Fitting a minibinder to a bacterial restriction endonuclease

The starting design is an 80-residue minibinder that lays its third strand alongside a strand of its target, a bacterial restriction endonuclease.

The target sequence is: MPSPQKAKGSNWERDVARFLTTLYGETFIRAPGSGAYVGGVNTKRKEILHEGQIRAFKGDIVPGQSFPKFNAECKSYKAFAFHRLLFPDPLPILEEWISQLMDVADPGDFNILIMKFNHIGKYIAVESKNNTKSKNYIDYWSNTTGSNWRVTNFEEFFSMNSELVKTLSAKH

The starting binder is: MNRFRVYIRETEDGIDVIIINLDFDIELSAKFADLKSVAEFLESFHLDVSRNKDNTLTVRKGDTETVVSAKDSEFEFELD

Here is the predicted structure of the unmutated complex.
């Protein structure tokens, strides 16, 4: 049985998958992960199969057929304090999430961190090299990747970049 | 104690905001479409920010109060 925090993370992943499915007209689904009990009654069998499938799936979202290079990490959290980005604390919360995203990335992937902060908002972080469009953004240097990332509003990002995301996520 | 310096500069493309933690020389750069968004961002640093009718911000921290223009301004503040 997932904890309340894990259940909230699963809901955010499903919400993102549904949003992307509507946006692109292709099926995006939440990746089977530690939620190996999805749809099953045999816990042992489901866990074994999903552990093997988890190694085959990367990120939190199984993307639509046109999006084989789409690598996403979805995070839901109670609070975010942007001022923490200005402190030398090892691996601020954003660095930890970037590390998790990049641990499963393959060369040529489009890597996207999809964040929800309860009662605050929803945000996107992508590598600056992707040259995404935004009117409201924060530039962030990631020590984990040695590169610049751009944080912007979720709705603004997809309203301005939906075709670019498809292009960057396509087979190369 | 951490001392911060904020730079605000309005351009044709929006409002650039740079914040520096002076004690660790760590910098954050941002761009916003309007002054409302700048005010909301500064509030995430525990500042009390009000928008004025003359396209300025009143920024308060503790007993200090600073009026800044979106066009070209700088100010400092401290966090514990």
């Amino acid at each position: 049985m997932p904890s309340p925090q894990k259940a909230k993370g699963s809901n955010w992943e499903r919400d993102v998958a549904r949003f992307l499915t509507t946006l692109y007209g292709e099926t995006f689904i939440r990746a089977p992960g530690s939620g190996a009990y999805v749809g099953g009654v045999n816990t042992k069998r489901k866990e074994i199969l999903h552990e093997g499938q988890i190694r085959a799936f990367k990120g939190d979202i199984v993307p639509g057929q046109s999006f084989p290079k789409f690598n996403a990490e979805c995070k839901s959290y109670k609070a975010f304090a942007f001022h923490r980005l200005l402190f030398p604390d090892p691996l601020p919360i954003l660095e930890e999430w970037i590390s998790q995203l990049m641990d499963v990335a393959d060369p040529g992937d489009f890597n996207i961190l999809i964040m929800k902060f309860n009662h605050i908002g929803k945000y996107i972080a992508v590598e600056s090299k992707n040259n995404t469009k935004s009117k409201n953004y924060i530039d962030y240097w990631s020590n984990t990747t040695g590169s610049n990332w751009r944080v912007t509003n979720f709705e603004e990002f997809f309203s301005m970049n939906s075709e670019l995301v498809k292009t960057l996520s396509a087979k190369h | 104690m951490n001392r911060f310096r904020v730079y605000i500069r309005e351009t044709e493309d929006g409002i650039d905001v740079i914040i520096i933690n002076l004690d660790f020389d760590i910098e954050l750069s941002a761009k916003f479409a309007d002054l409302k968004s700048v005010a909301e961002f500064l509030e995430s640093f525990h500042l009390d920010v009000s928008r004025n009718k003359d396209n300025t911000l009143t920024v308060r921290k503790g007993d200090t109060e600073t009026v800044v223009s979106a066009k070209d301004s700088e100010f400092e503040f401290e966090l514990d």

Backbone hydrogen bonds join binder Ser29, Lys31 and Ala33 to target Asp139, Tyr137 and Lys135. Nearby, the binder's sheet and first helix cover a largely hydrophobic target patch running from His83 to Pro88. All structures and outcomes here are computed, so real binding may differ. Mutations always refer to the binder.

Does p.Phe4Tyr/p.Ala30Pro/p.Ala33Met weaken or strengthen binding? Phe4 rests on target Leu86 and Phe87, Ala30 on Ile138, and Ala33 hydrogen-bonds to Lys135 and Asn136. Predicted binding is far weaker, and the variant finds no reliable placement. Proline may distort the pairing strand at position 30, though any of the three could be responsible.

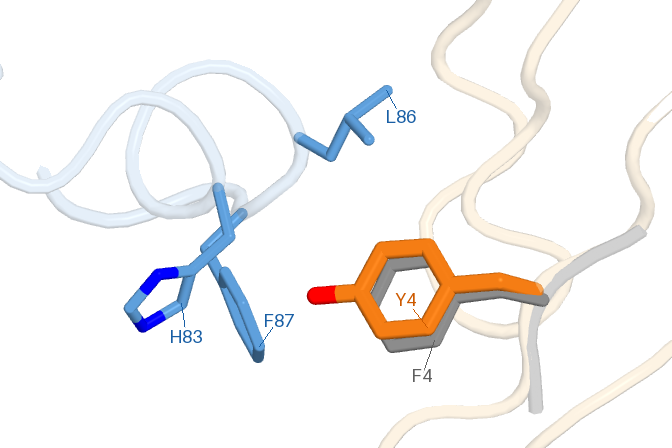
The p.Phe4Tyr variant overlaid on the earlier pose near target His83, Leu86 and Phe87, with the old side chain gray, the new one orange and target residues blue. Only one of the repeated predictions is pictured each time, with dashes for its possible hydrogen bonds; the text goes by what most predictions agree on, which may be fewer bonds.

Does p.Ser29Gly/p.Lys31Arg favour or disfavour binding? Both original residues pair with the target strand, and Lys31 also leans on target Tyr137. The prediction is about unchanged, so the starting design stays. The same contacts persist, probably because backbone bonds need no particular side chain and arginine resembles lysine.

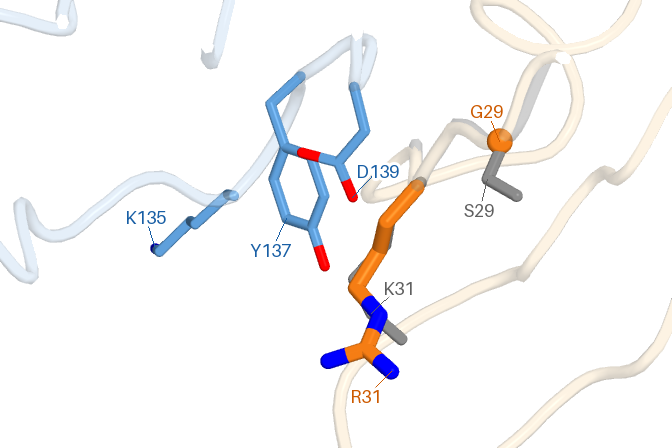
The p.Ser29Gly/p.Lys31Arg mutations with target Lys135, Tyr137 and Asp139.

True or false: p.Phe24Tyr/p.Lys31His/p.Glu65Val binds about as well as the starting design? Phe24 touches target Pro88, Lys31 lies against Tyr137, and Glu65 has no lasting target contact. False: it is predicted to bind better and becomes the current lead. The mutated positions keep their contacts, while binder Phe32 now meets target Asn136 and binder Ser37 hydrogen-bonds to it. The histidine ring may suit Tyr137, but its contribution is not isolated.

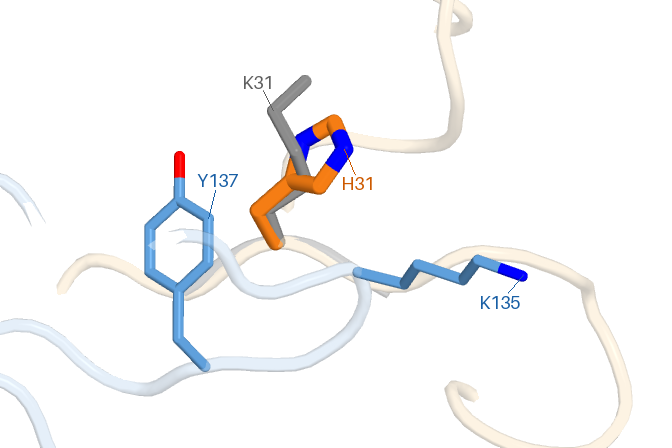
The p.Lys31His mutation beside target Lys135 and Tyr137.

Does p.Ser29Pro/p.Ser37Lys weaken or strengthen binding? Ser29 pairs with target Asp139, and Ser37 bonds to Asn136. It strengthens predicted binding, and both mutations carry forward. Pro29 keeps the backbone bond, presumably through its carbonyl, and adds packing against Asp139. Lys37 trades the hydrogen bond for packing on Asn136, and binder Tyr24 reaches target Phe87. A snugger, stiffer strand edge may explain the gain.

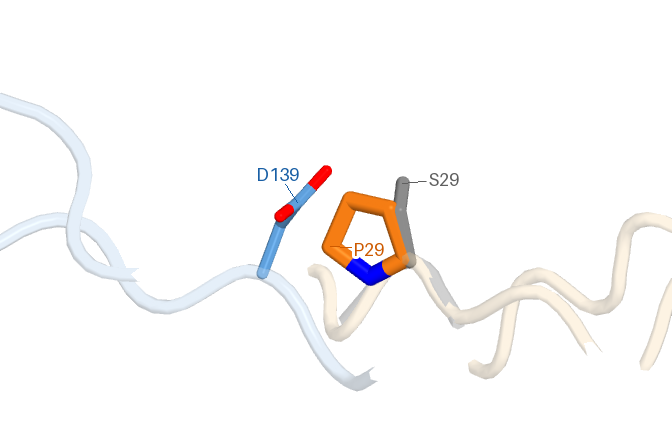
The p.Ser29Pro mutation beside target Asp139.

Does p.Ile19Tyr/p.Ile26Phe/p.His31Val favour or disfavour binding? Ile19 touches target Leu86, Ile26 spans Leu86, Phe87 and Pro88, and His31 pairs with and rests on Tyr137. It heavily disfavours predicted binding, leaving no dependable pose. Two added rings may crowd Leu86, and valine may cover Tyr137 poorly.

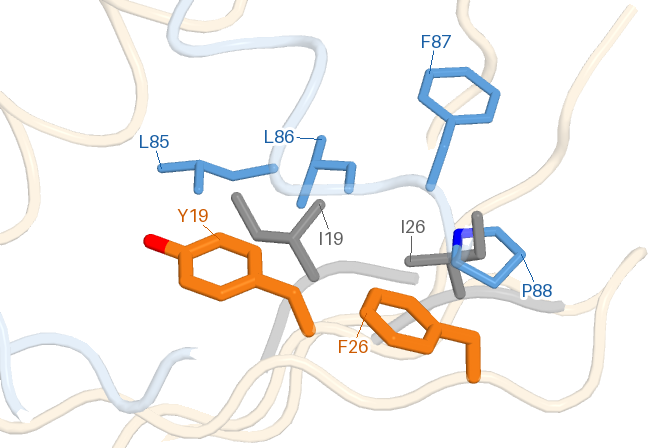
The p.Ile19Tyr/p.Ile26Phe mutations near target Leu85, Leu86, Phe87 and Pro88.

True or false: p.Ile26Leu/p.Pro29Lys binds about as well as the current lead? Ile26 covers target Leu86 through Pro88, and Pro29 bonds to and presses on Asp139. True, by prediction, and the lead stands. Leucine, similar in size and greasiness, covers the same residues, while Lys29 keeps only the backbone bond. Binder Tyr24 leaves target Phe87 and binder Leu79 leaves target His83, but binder Ser44 gains a backbone bond to His83, perhaps compensating.

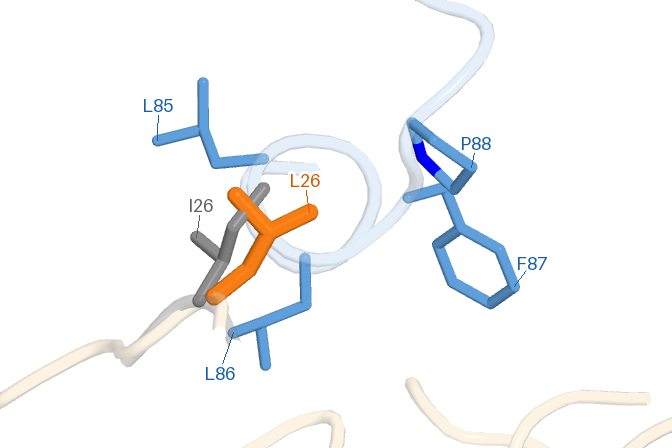
The p.Ile26Leu mutation against target Leu85, Leu86, Phe87 and Pro88.

Does p.Phe4Ser/p.Ile19Val/p.Tyr24His weaken or strengthen binding? Phe4 touches target Leu86 and Phe87, Ile19 touches Leu86, and Tyr24 touches Phe87 and Pro88. Modelled binding strengthens, making this the current lead. Ser4 drops out of the interface, Val19 retains Leu86, and His24 retains only Pro88. Binder Leu79 now reaches target Leu86 and Phe87, suggesting that the smaller side chains make room for it.

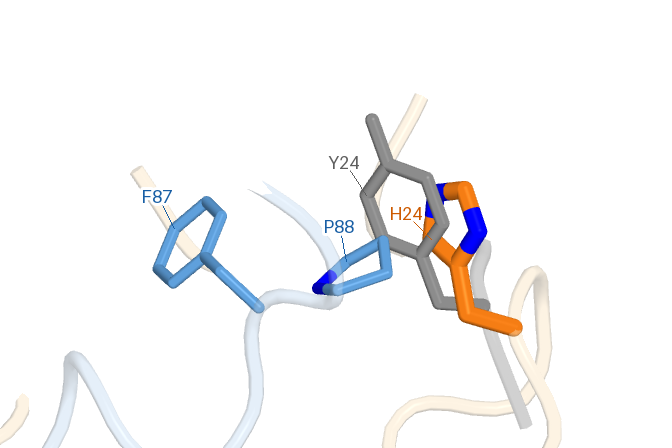
The p.Tyr24His mutation near target Phe87 and Pro88.

Does p.Phe45Glu/p.Leu79Phe favour or disfavour binding? Both original residues contact target His83 and Leu86, and Leu79 also meets Phe87. It strongly disfavours computed binding. Glu45 sits against target Ala81, Phe82 and His83, hydrogen-bonding to the latter two, while Phe79 touches only His83. Binder Phe41 gains target Phe82, but binder Ile26 loses Phe87. The polar bonds apparently cannot repay the lost hydrophobic cover.

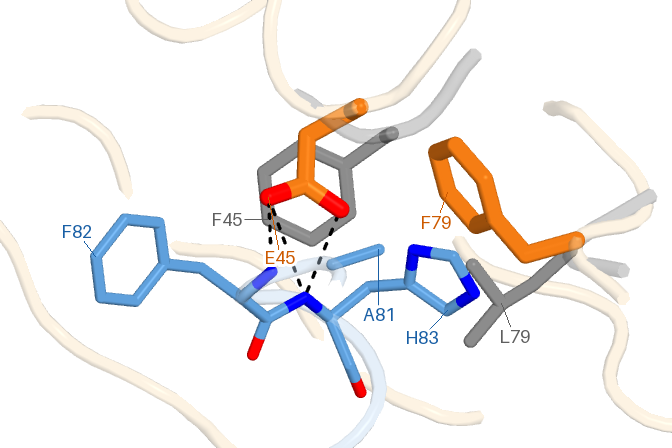
The p.Phe45Glu/p.Leu79Phe mutations near target Ala81, Phe82 and His83, with the old binder overlaid on the new pose.

True or false: p.Val19Ala/p.Phe32Leu binds about as well as the current lead? Val19 contacts target Leu86, and Phe32 lies on Asn136. False: it is expected to bind worse. Ala19 still reaches Leu86, but Leu32 only grazes Lys135 and Asn136. A broad, flat ring probably fits against the asparagine better.

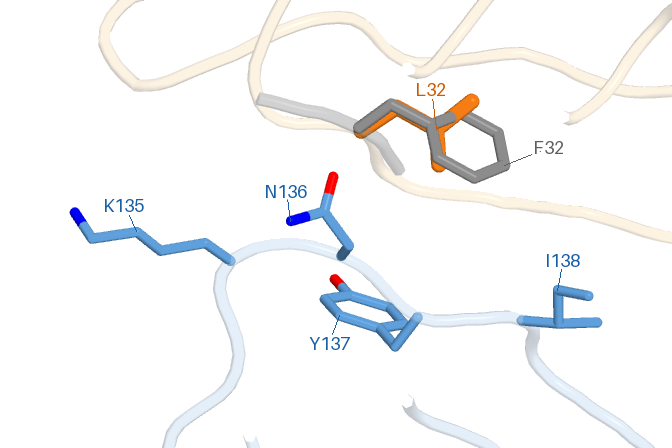
The p.Phe32Leu mutation beside target Lys135, Asn136, Tyr137 and Ile138.

Does p.Ile8Val/p.Pro29Val weaken or strengthen binding? Ile8 makes no regular target contact, while Pro29 pairs with and nestles against Asp139. It weakens predicted binding. Val29 keeps the bond but loses the packing. That may contribute, although lysine lost it too in a variant that held steady, and Val8 could affect the binder's fold.

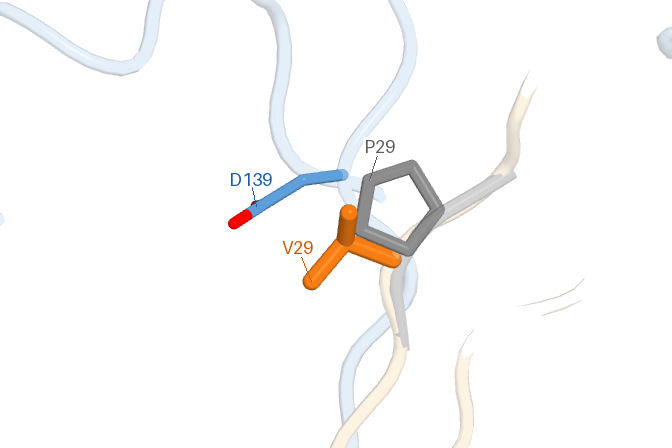
The p.Pro29Val mutation beside target Asp139.

Does p.Asn2Gln/p.Pro29Lys/p.Leu79Ser favour or disfavour binding? Asn2 touches target Phe87, Pro29 meets Asp139, and Leu79 covers His83, Leu86 and Phe87. The prediction disfavours it. Gln2 keeps its contact, Lys29 keeps just the backbone bond, and Ser79 hardly reaches Phe87. Binder Leu28 also loses target Ile138. Since Lys29 was tolerated earlier, the small, polar Ser79 is the likelier cause.

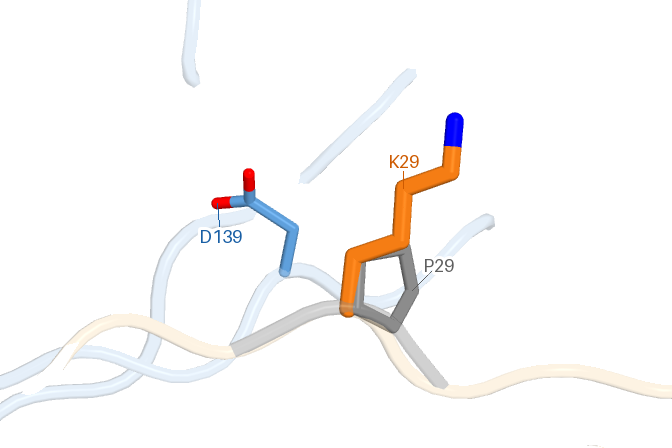
The p.Pro29Lys mutation beside target Asp139.

True or false: p.Asn2Phe/p.Ser44Tyr/p.Phe45Ala binds about as well as the current lead? Asn2 meets target Phe87, Ser44's backbone bonds to His83, and Phe45 covers His83 and Leu86. False: modelled binding is worse. Phe2 spreads over His83, Leu86 and Phe87, Tyr44 swaps its bond for contact with target Phe82 and Ile120, and Ala45 retains only His83. Binder Ile26 and Leu79 both lose Phe87, and Leu79 also loses Leu86, so the new rings seem to displace useful packing.

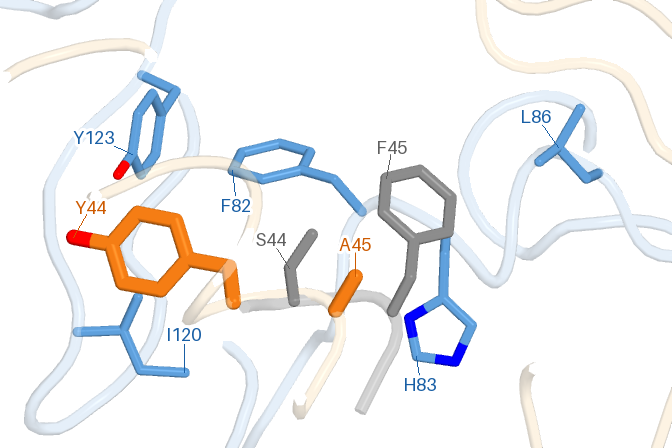
The p.Ser44Tyr/p.Phe45Ala mutations with target Phe82, His83, Leu86, Ile120 and Tyr123.

Does p.Ile26Ser/p.Phe32Gly/p.Lys37Asn weaken or strengthen binding? Ile26 spans target Leu86 through Pro88, while Phe32 and Lys37 flank Asn136. Predicted binding weakens sharply. Ser26 offers only a hydrogen bond to Leu86's backbone, Gly32 scarcely meets the target, and Asn37 stays on Asn136. Binder Asn21 also stops packing on Leu86. Stripping hydrophobic bulk from both ends of the strand is the likely cost.

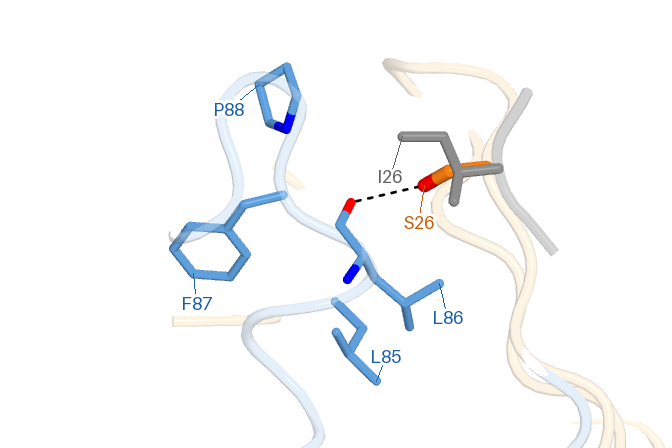
The p.Ile26Ser mutation near target Leu85, Leu86, Phe87 and Pro88.

Does p.His31Val/p.Phe32His favour or disfavour binding? His31 pairs with and lies against target Tyr137, and Phe32 rests on Asn136. It greatly disfavours predicted binding, and no convincing complex forms. Both variants containing Val31 end this way, which casts suspicion on it, though neither tests it alone.

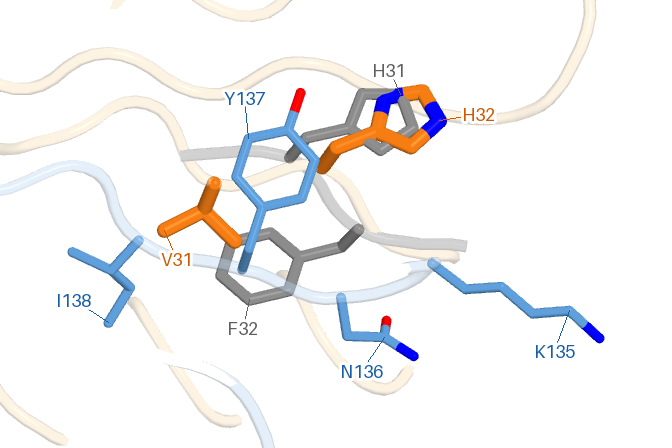
The p.His31Val/p.Phe32His variant overlaid on the earlier pose beside target Lys135, Asn136, Tyr137 and Ile138.

True or false: p.His24Asp/p.Pro29His/p.Phe32Ile binds about as well as the current lead? The original residues rest on target Pro88, Asp139 and Asn136, respectively. False: it is expected to bind far worse. Asp24 still touches Pro88, His29 keeps only the backbone bond, and Ile32 just brushes Lys135 and Asn136. Binder Ala30 loses target Ile138 and binder Ala33 loses its bond to Lys135, suggesting that the strand pairing frays.

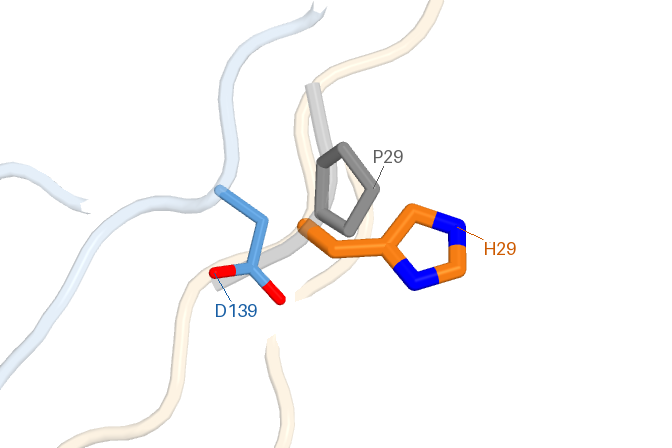
The p.Pro29His mutation beside target Asp139.

The best design comes from round seven and carries p.Phe4Ser/p.Ile19Val/p.Phe24His/p.Ser29Pro/p.Lys31His/p.Ser37Lys/p.Glu65Val relative to the start. It is predicted to bind far better than the starting design, with a confidently modelled interface.

Its sequence is: MNRSRVYIRETEDGIDVIVINLDHDIELPAHFADLKKVAEFLESFHLDVSRNKDNTLTVRKGDTVTVVSAKDSEFEFELD

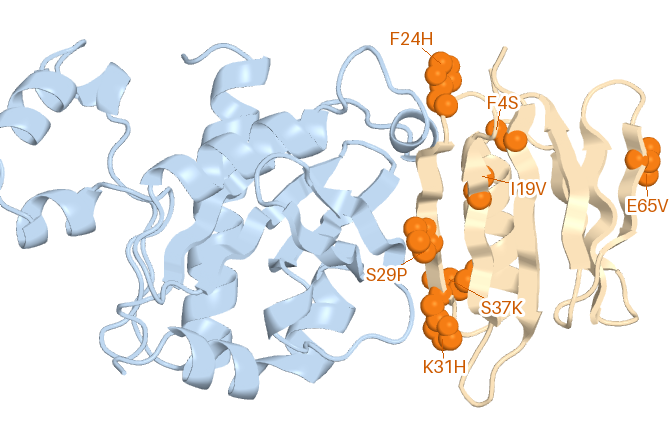
The final complex, with the target pale blue, the binder pale orange and side chains that differ from the start as orange spheres.

Against this target, the predictions favour an intact strand pairing, with binder positions 29, 31 and 33 bonded to target Asp139, Tyr137 and Lys135. Proline at 29, histidine at 31, and Phe32 with Lys37 around target Asn136 make the preferred combination. They also favour well-fitted hydrophobic cover over the target's His83 to Pro88 patch: isoleucine or leucine at binder position 26, phenylalanine at 45 and leucine at 79, with modest side chains at 4 and 19. Binder Leu28, Ala30 and Phe41 cover target Ile138.

Variants with extra rings crowding that patch, polar residues at 26, 45 or 79, proline at 30, valine at 31 or any tested replacement for Phe32 are all predicted to bind worse. Because mutations always came in groups, these preferences are inferences from combinations.